# Redesigning a minibinder against a Pasteurellaceae mobilization protein

The target was a mobilization protein from Pasteurellaceae, possibly a single domain of it. Its binding site was largely helical, with aromatic and aliphatic side chains flanked by charged ones.

Target sequence: MTNSKIEKLKAQLQAEIEKEEARKQKIAVKFLKVIEEKINSDTNFKNLLSSHLSDLTEKEKQLFNFIFG

Starting design, a 94-residue minibinder: SEERAQRRLLEIVLNIMEEFLASVRRTSSSREEAEEYAELAAEFFEQFMDRFEEKLRIELDGEDEERRERLIREYREMAGSRLDAALRRVREAQ

Here is the predicted structure of the unmutated complex.
Amino acid sequence: MTNSKIEKLKAQLQAEIEKEEARKQKIAVKFLKVIEEKINSDTNFKNLLSSHLSDLTEKEKQLFNFIFG
Amino acid sequence: SEERAQRRLLEIVLNIMEEFLASVRRTSSSREEAEEYAELAAEFFEQFMDRFEEKLRIELDGEDEERRERLIREYREMAGSRLDAALRRVREAQ
């Protein structure tokens, strides 16, 4: 059985990277759920959000997808 | 121009963050909930800004690195100032 010190360190680093990415994703998902809650409970927020989103040009939508994709 | 589209996108995201925090002020049921949502928004916006700056460095040609880095720093400073002001309003309103 080959179990090098280097292989163990690589696995530990990869696990920490995945843990941090999972933490970030969990925060983003939770924030989006709160956004959805406010859309459903605050008509003023819903209308203002819709107004901002309706003003996006195709170029700006493409840039947004580039950033968040 | 690409710079104009980038600036407009940042402005729209900031406007949305500000409207969300205004909604938090109006509709949160407790100080704890308002603070939780404000911190969540701040963490999300930090992630957005990190991605925004990363993509800007890719899109902005490296020929004038000093100008590119100055522009990115200015965006971060303006966005941070606006978000901090909105966060303070949530905390002051309880």
């Amino acid at each position: 059985m080959t179990n090098s010190k280097i292989e163990k360190l690589k696995a530990q680093l990869q696990a920490e990277i995945e843990k941090e990415e999972a933490r970030k994703q969990k925060i983003a998902v939770k924030f989006l759920k709160v956004i959805e809650e406010k859309i459903n409970s605050d008509t003023n927020f819903k209308n203002l959000l819709s107004s901002h989103l309706s003003d996006l040009t195709e170029k700006e939508k493409q840039l947004f997808n580039f950033i968040f994709g | 121009s690409e710079e104009r589209a980038q600036r407009r996108l940042l402005e729209i995201v900031l406007n949305i963050m500000e409207e969300f925090l205004a909604s938090v002020r109006r509709t949160s049921s407790s100080r704890e909930e308002a603070e939780e949502y404000a911190e969540l928004a701040a963490e999300f916006f930090e992630q957005f800004m990190d991605r925004f700056e990363e993509k800007l460095r890719i899109e902005l040609d490296g020929e004038d690195e000093e100008r590119r880095e100055r522009l990115i720093r200015e965006y971060r400073e303006m966005a941070g100032s606006r978000l901090d002001a909105a966060l303070r309003r949530v905390r002051e309103a309880q």

All structures and binding outcomes were computed, not measured. The binder met the site with its first two helices. Each round applied swaps to the working design, the best so far, and compared the result with it. Because swaps came together, explanations for outcomes are inferences.

## Round 1

Swapping N to T at position 15, T to E at 27 and S to N at 28 gave a far poorer predicted binder. Binder T27 had hydrogen-bonded to target K38. The glutamate formed a salt bridge there instead, but also approached target D42, and repulsion may have outweighed the gain.

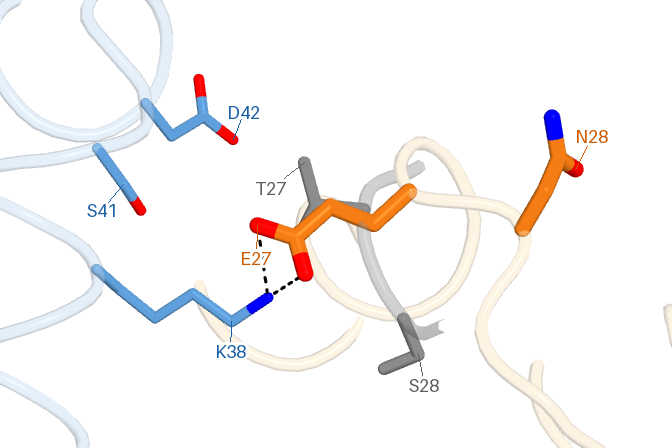
T to E at 27 and S to N at 28 near target K38, S41 and D42, with old side chains gray, new ones orange and target residues blue. In every panel, a dashed line is a polar contact in that particular model; the text follows the consensus of the predictions, so the two can differ.

## Round 2

With N to R at position 15, E to R at 19 and F to E at 44, the variant was a much poorer predicted binder. It could not be placed reliably on the target. Binder F44 had rested against target A28, F31 and F68, a nonpolar patch where burying a charge would probably be costly.

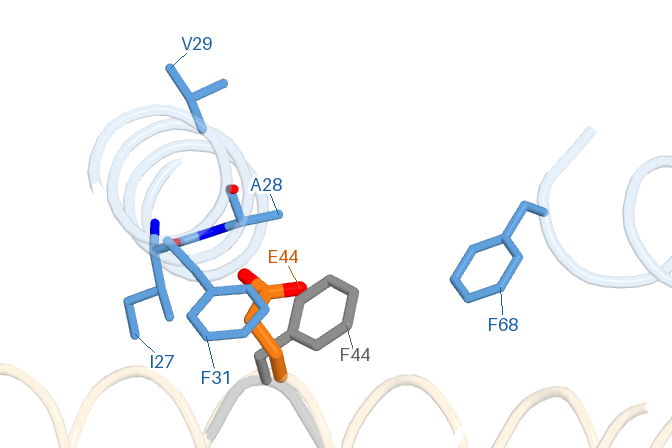
F to E at 44, overlaid on the earlier pose, near target A28, F31 and F68.

## Round 3

R to K at position 26, F to L at 44 and E to K at 59 made a far poorer predicted binder. No dependable pose emerged. Lysine kept the charge with which binder R26 had paired with target D42, and leucine kept position 44 nonpolar, so the cause was unclear.

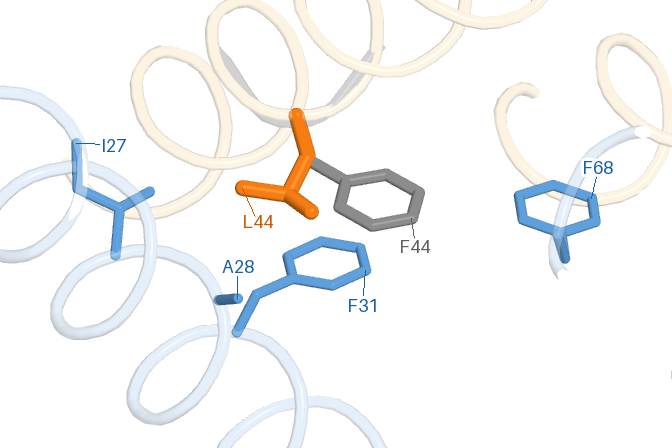
F to L at 44 near target I27, A28, F31 and F68.

## Round 4

A much poorer predicted binder came from S to G at position 23, R to S at 26 and T to R at 27. Its placement was uncertain. The original side chains had formed a polar network with target D42 and K38, which these swaps probably dismantled.

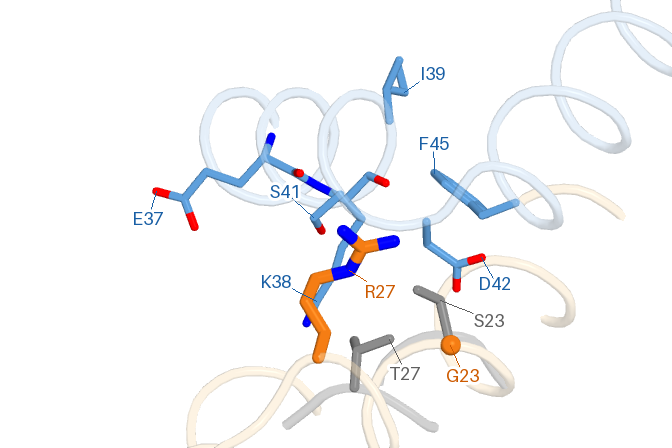
T to R at 27 and S to G at 23, overlaid on the earlier pose, near target K38, D42 and F45.

## Round 5

Changing E to V at position 2, A to V at 5 and S to H at 23 produced a far poorer predicted binder. Histidine preserved the hydrogen bond to target D42, and binder V5 reached target E60. However, binder position 2 lost its salt bridge to target K59, a possible contributor.

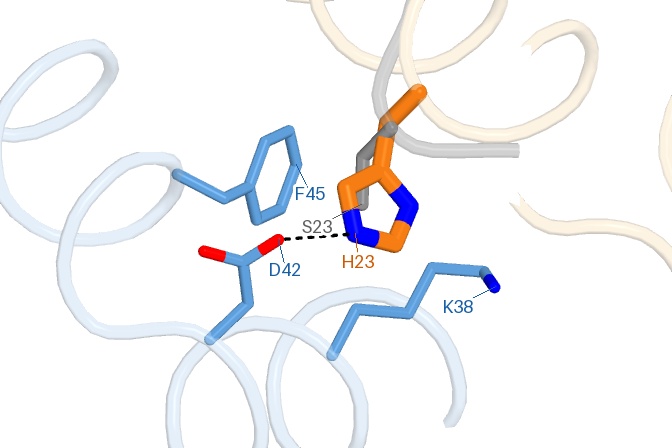
S to H at 23 near target K38, D42 and F45.

## Round 6

The variant with Q to E at position 6, E to L at 19 and Q to E at 47 was a much poorer predicted binder. Leucine still lay against target F45 and L48. Binder position 47 lost its hydrogen bond to the backbone of target K24, but the contacts offered no clear explanation.

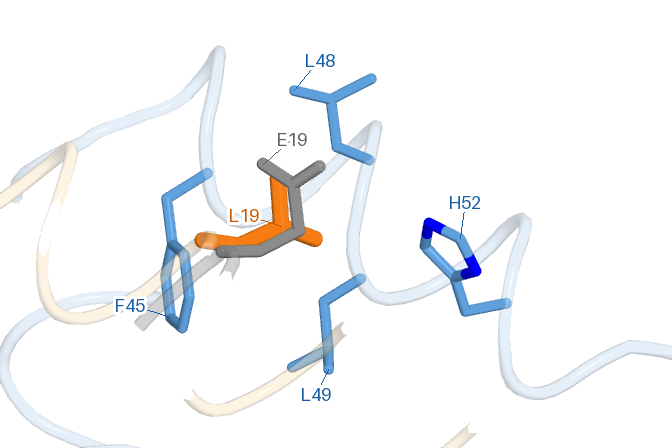
E to L at 19 near target F45, L48 and H52.

## Round 7

L to F at position 9, N to L at 15 and R to A at 51 yielded a far poorer predicted binder. Binder F9 extended beyond target L63 and F64 to E60 and I67, while binder A51 could not keep arginine's hydrogen bond to the target I67 backbone. The bulkier ring may also have fitted less well.

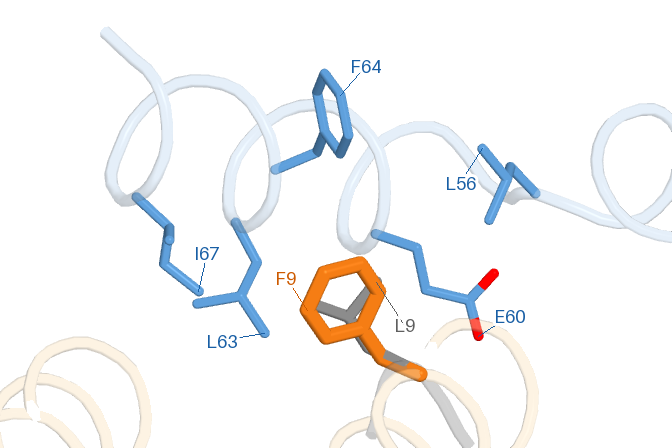
L to F at 9 near target E60, L63, F64 and I67.

## Round 8

Swapping R to E at position 8, L to Q at 9 and Y to W at 37 left a much poorer predicted binder. The model found no convincing pose. Binder R8 had paired with target E60, so reversing its charge probably caused repulsion. Glutamine also brought polarity to the nonpolar target L63 and F64.

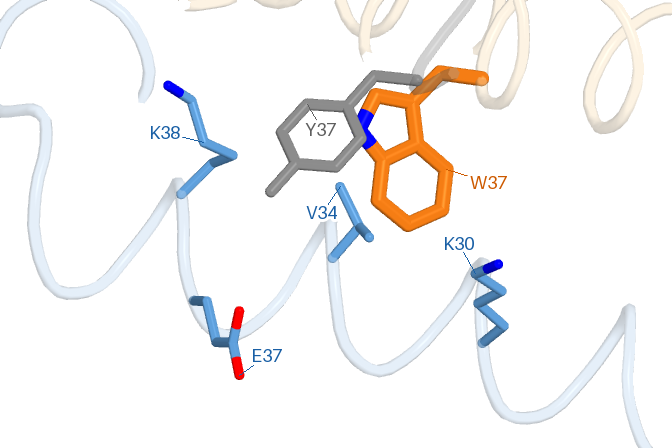
Y to W at 37 near target V34, E37 and K38.

## Round 9

After F to L at position 20, E to Q at 43 and F to V at 44, the variant was a comparable predicted binder. It was not adopted. Binder L20 kept the ring's partners except target V34, and binder V44 still touched target F31. Smaller nonpolar residues could apparently serve here, at least in this combination.

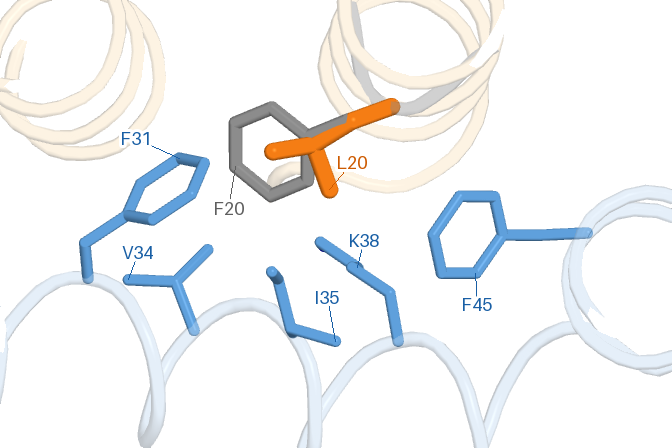
F to L at 20 near target F31, V34, I35, K38 and F45.

## Round 10

F to N at position 20, R to K at 26 and L to V at 40 gave a far poorer predicted binder. No reliable complex was modelled. Unlike leucine, asparagine offered a polar amide to target F31, I35 and F45, a likely mismatch.

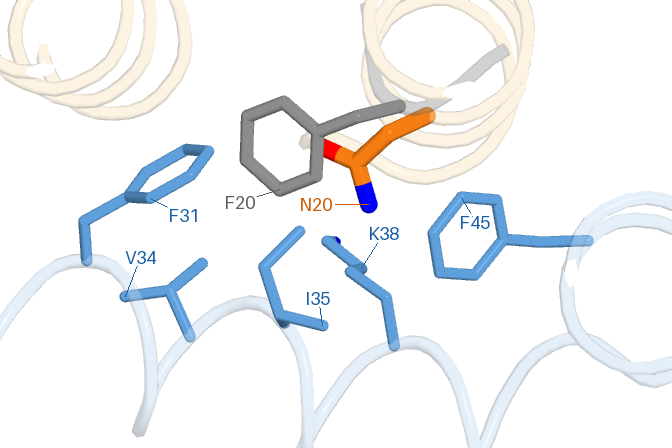
F to N at 20, overlaid on the earlier pose, near target F31, I35 and F45.

## Round 11

A to V at position 5, E to D at 19 and Q to V at 47 made a better predicted binder. The shorter acid at 19 stayed against target F45 and L48 and gained a hydrogen bond to target H52, perhaps through better geometry. Binder V5 added contact with target E60, and binder V47 traded a backbone hydrogen bond for packing against target I27. This variant became the working design.

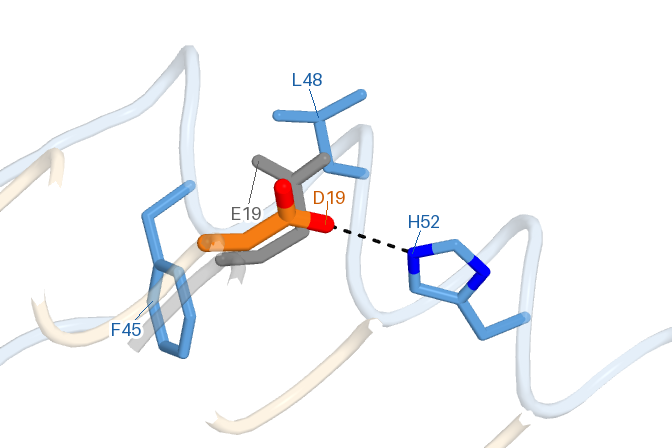
E to D at 19 near target F45, L48 and H52.

## Round 12

A poorer predicted binder resulted from R to L at position 26, A to L at 41 and F to I at 48. Binder L41 packed against target F31, and binder I48 kept target I67 and F68. Leucine at 26 gave up the salt bridge to target D42, plausibly the greater effect.

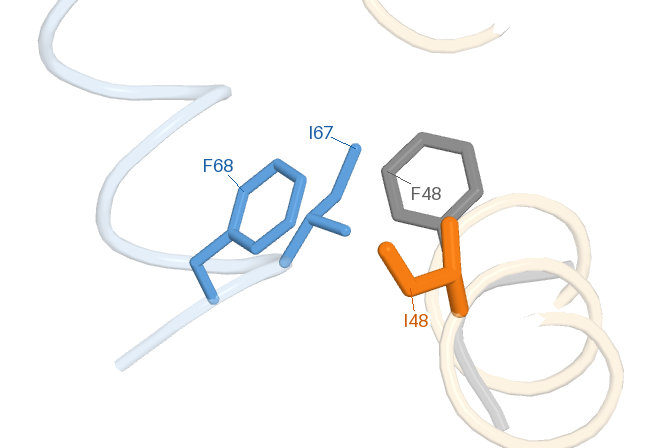
F to I at 48 near target I67 and F68.

## Round 13

With V to A at position 5, L to I at 40 and D to Y at 50, the variant was an equivalent predicted binder. Binder I40 kept target K30, F31 and V34, while binder Y50 replaced a salt bridge to target K24 with packing. Alanine only grazed the target, suggesting that valine at 5 was dispensable. The working design stayed.

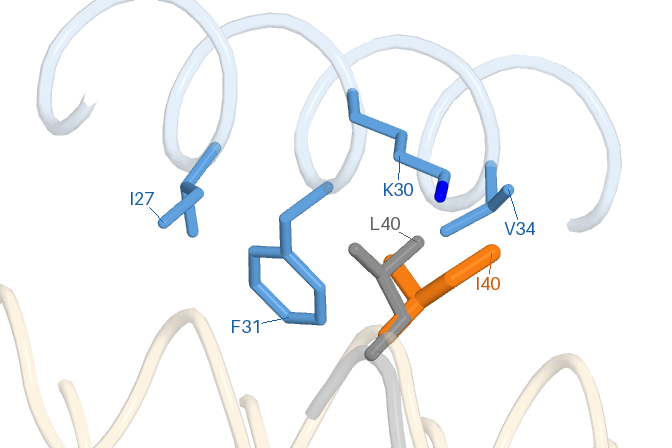
L to I at 40 near target K30, F31 and V34.

## Round 14

E to F at position 2, R to M at 8 and F to L at 44 produced a much poorer predicted binder. Binder positions 2 and 8 lost their salt bridges to target K59 and E60, which probably loosened that end of the helix. Binder L44 kept target F31 and reached I27, but left A28 and F68.

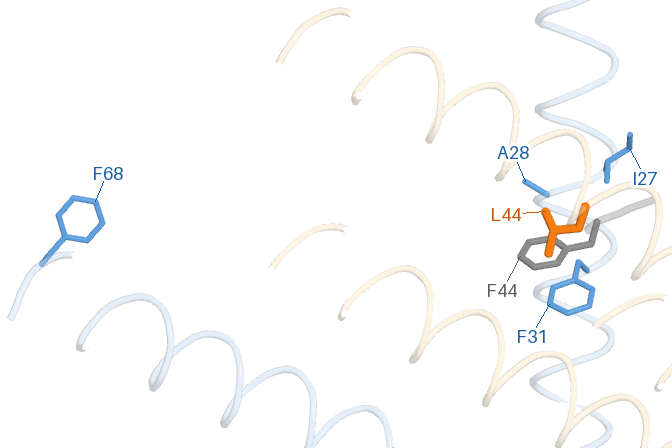
F to L at 44 near target I27, A28, F31 and F68.

## Round 15

Swapping L to I at position 40, F to V at 52 and E to R at 54 gave a similar predicted binder. Isoleucine again kept leucine's partners. Binder V52 lost touch with target I67 while binder R54 paired with target E21, possibly offsetting changes. None was carried forward.

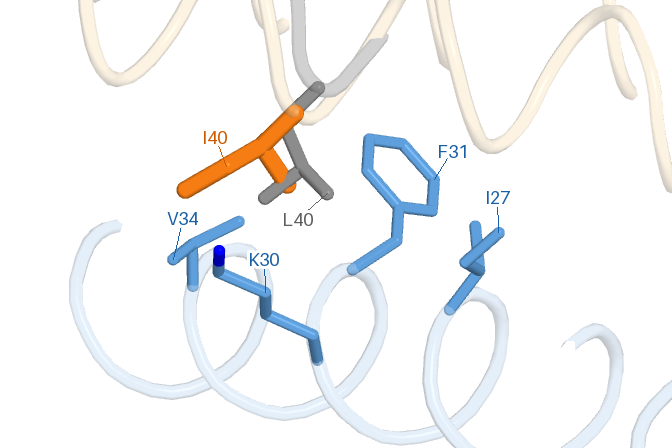
L to I at 40 near target K30, F31 and V34.

## Round 16

R to F at position 8, E to V at 43 and R to I at 51 made a far poorer predicted binder. Its position on the target was unresolved. Binder R8 and R51 had paired with target E60 and E21 respectively, links that nonpolar side chains could not supply.

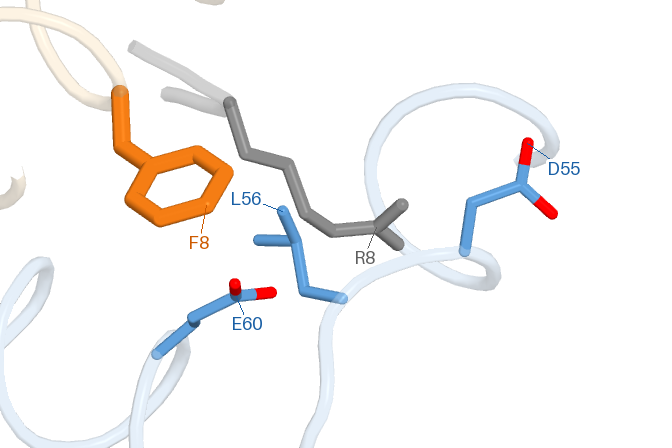
R to F at 8 near target D55, L56 and E60.

## Round 17

Changing I to R at position 12, N to S at 15 and E to Q at 59 yielded a better predicted binder. Binder R12 retained packing on target L56, reached D55 and formed a salt bridge with E60. Its long chain and charged tip appeared to suit this mixed surface, although binder R8 lost its hydrogen bond to the target D55 backbone. Binder S15 and Q59 made only glancing contacts. All three swaps were kept.

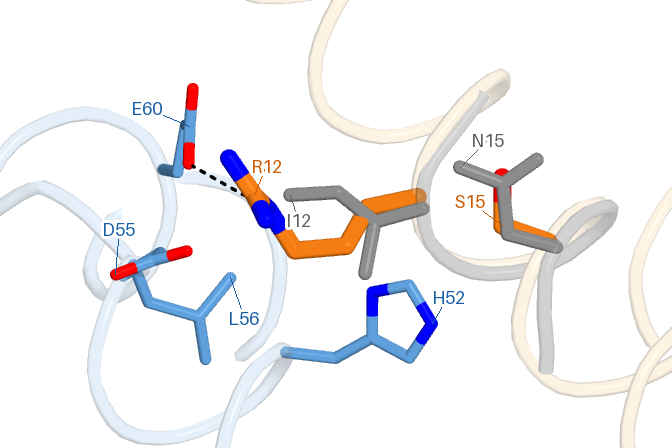
I to R at 12 and N to S at 15 near target H52, D55, L56 and E60.

## What the target favored

The best design combined the swaps of rounds 11 and 17. It was a better predicted binder than the start, with a confidently modelled interface.

Final sequence: SEERVQRRLLERVLSIMEDFLASVRRTSSSREEAEEYAELAAEFFEVFMDRFEEKLRIQLDGEDEERRERLIREYREMAGSRLDAALRRVREAQ

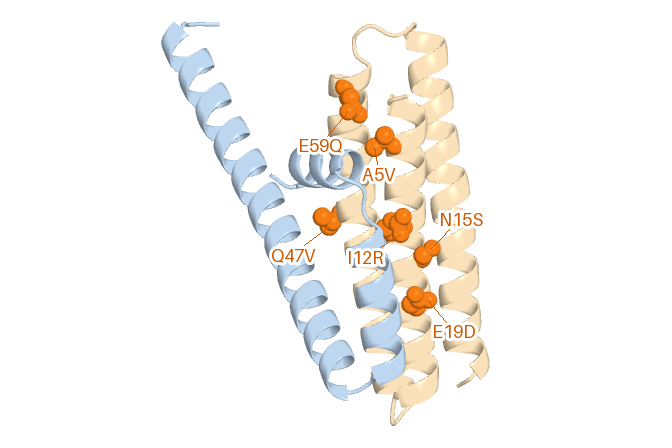
The final complex, with target pale blue, binder pale orange and changed side chains as orange spheres.

The predictions favored a nonpolar core. Binder F20, L40 and F44 gathered around target F31, binder L9 met target L63 and F64, and binder F48 covered target F68. Some variation in nonpolar shape was tolerated, including leucine at 20 and isoleucine at 40. Every variant with a polar residue at 9, 20 or 44 was a far poorer predicted binder.

Around that core, the predictions favored complementary partners: binder R12 for target E60, binder D19 for target H52, binder S23, R26 and T27 for target D42 and K38, and binder R51 for target E21. They argued against placing an acid beside target D42 or E60, and against replacing the binder's arginines at 8, 26 and 51, though no swap was tested alone.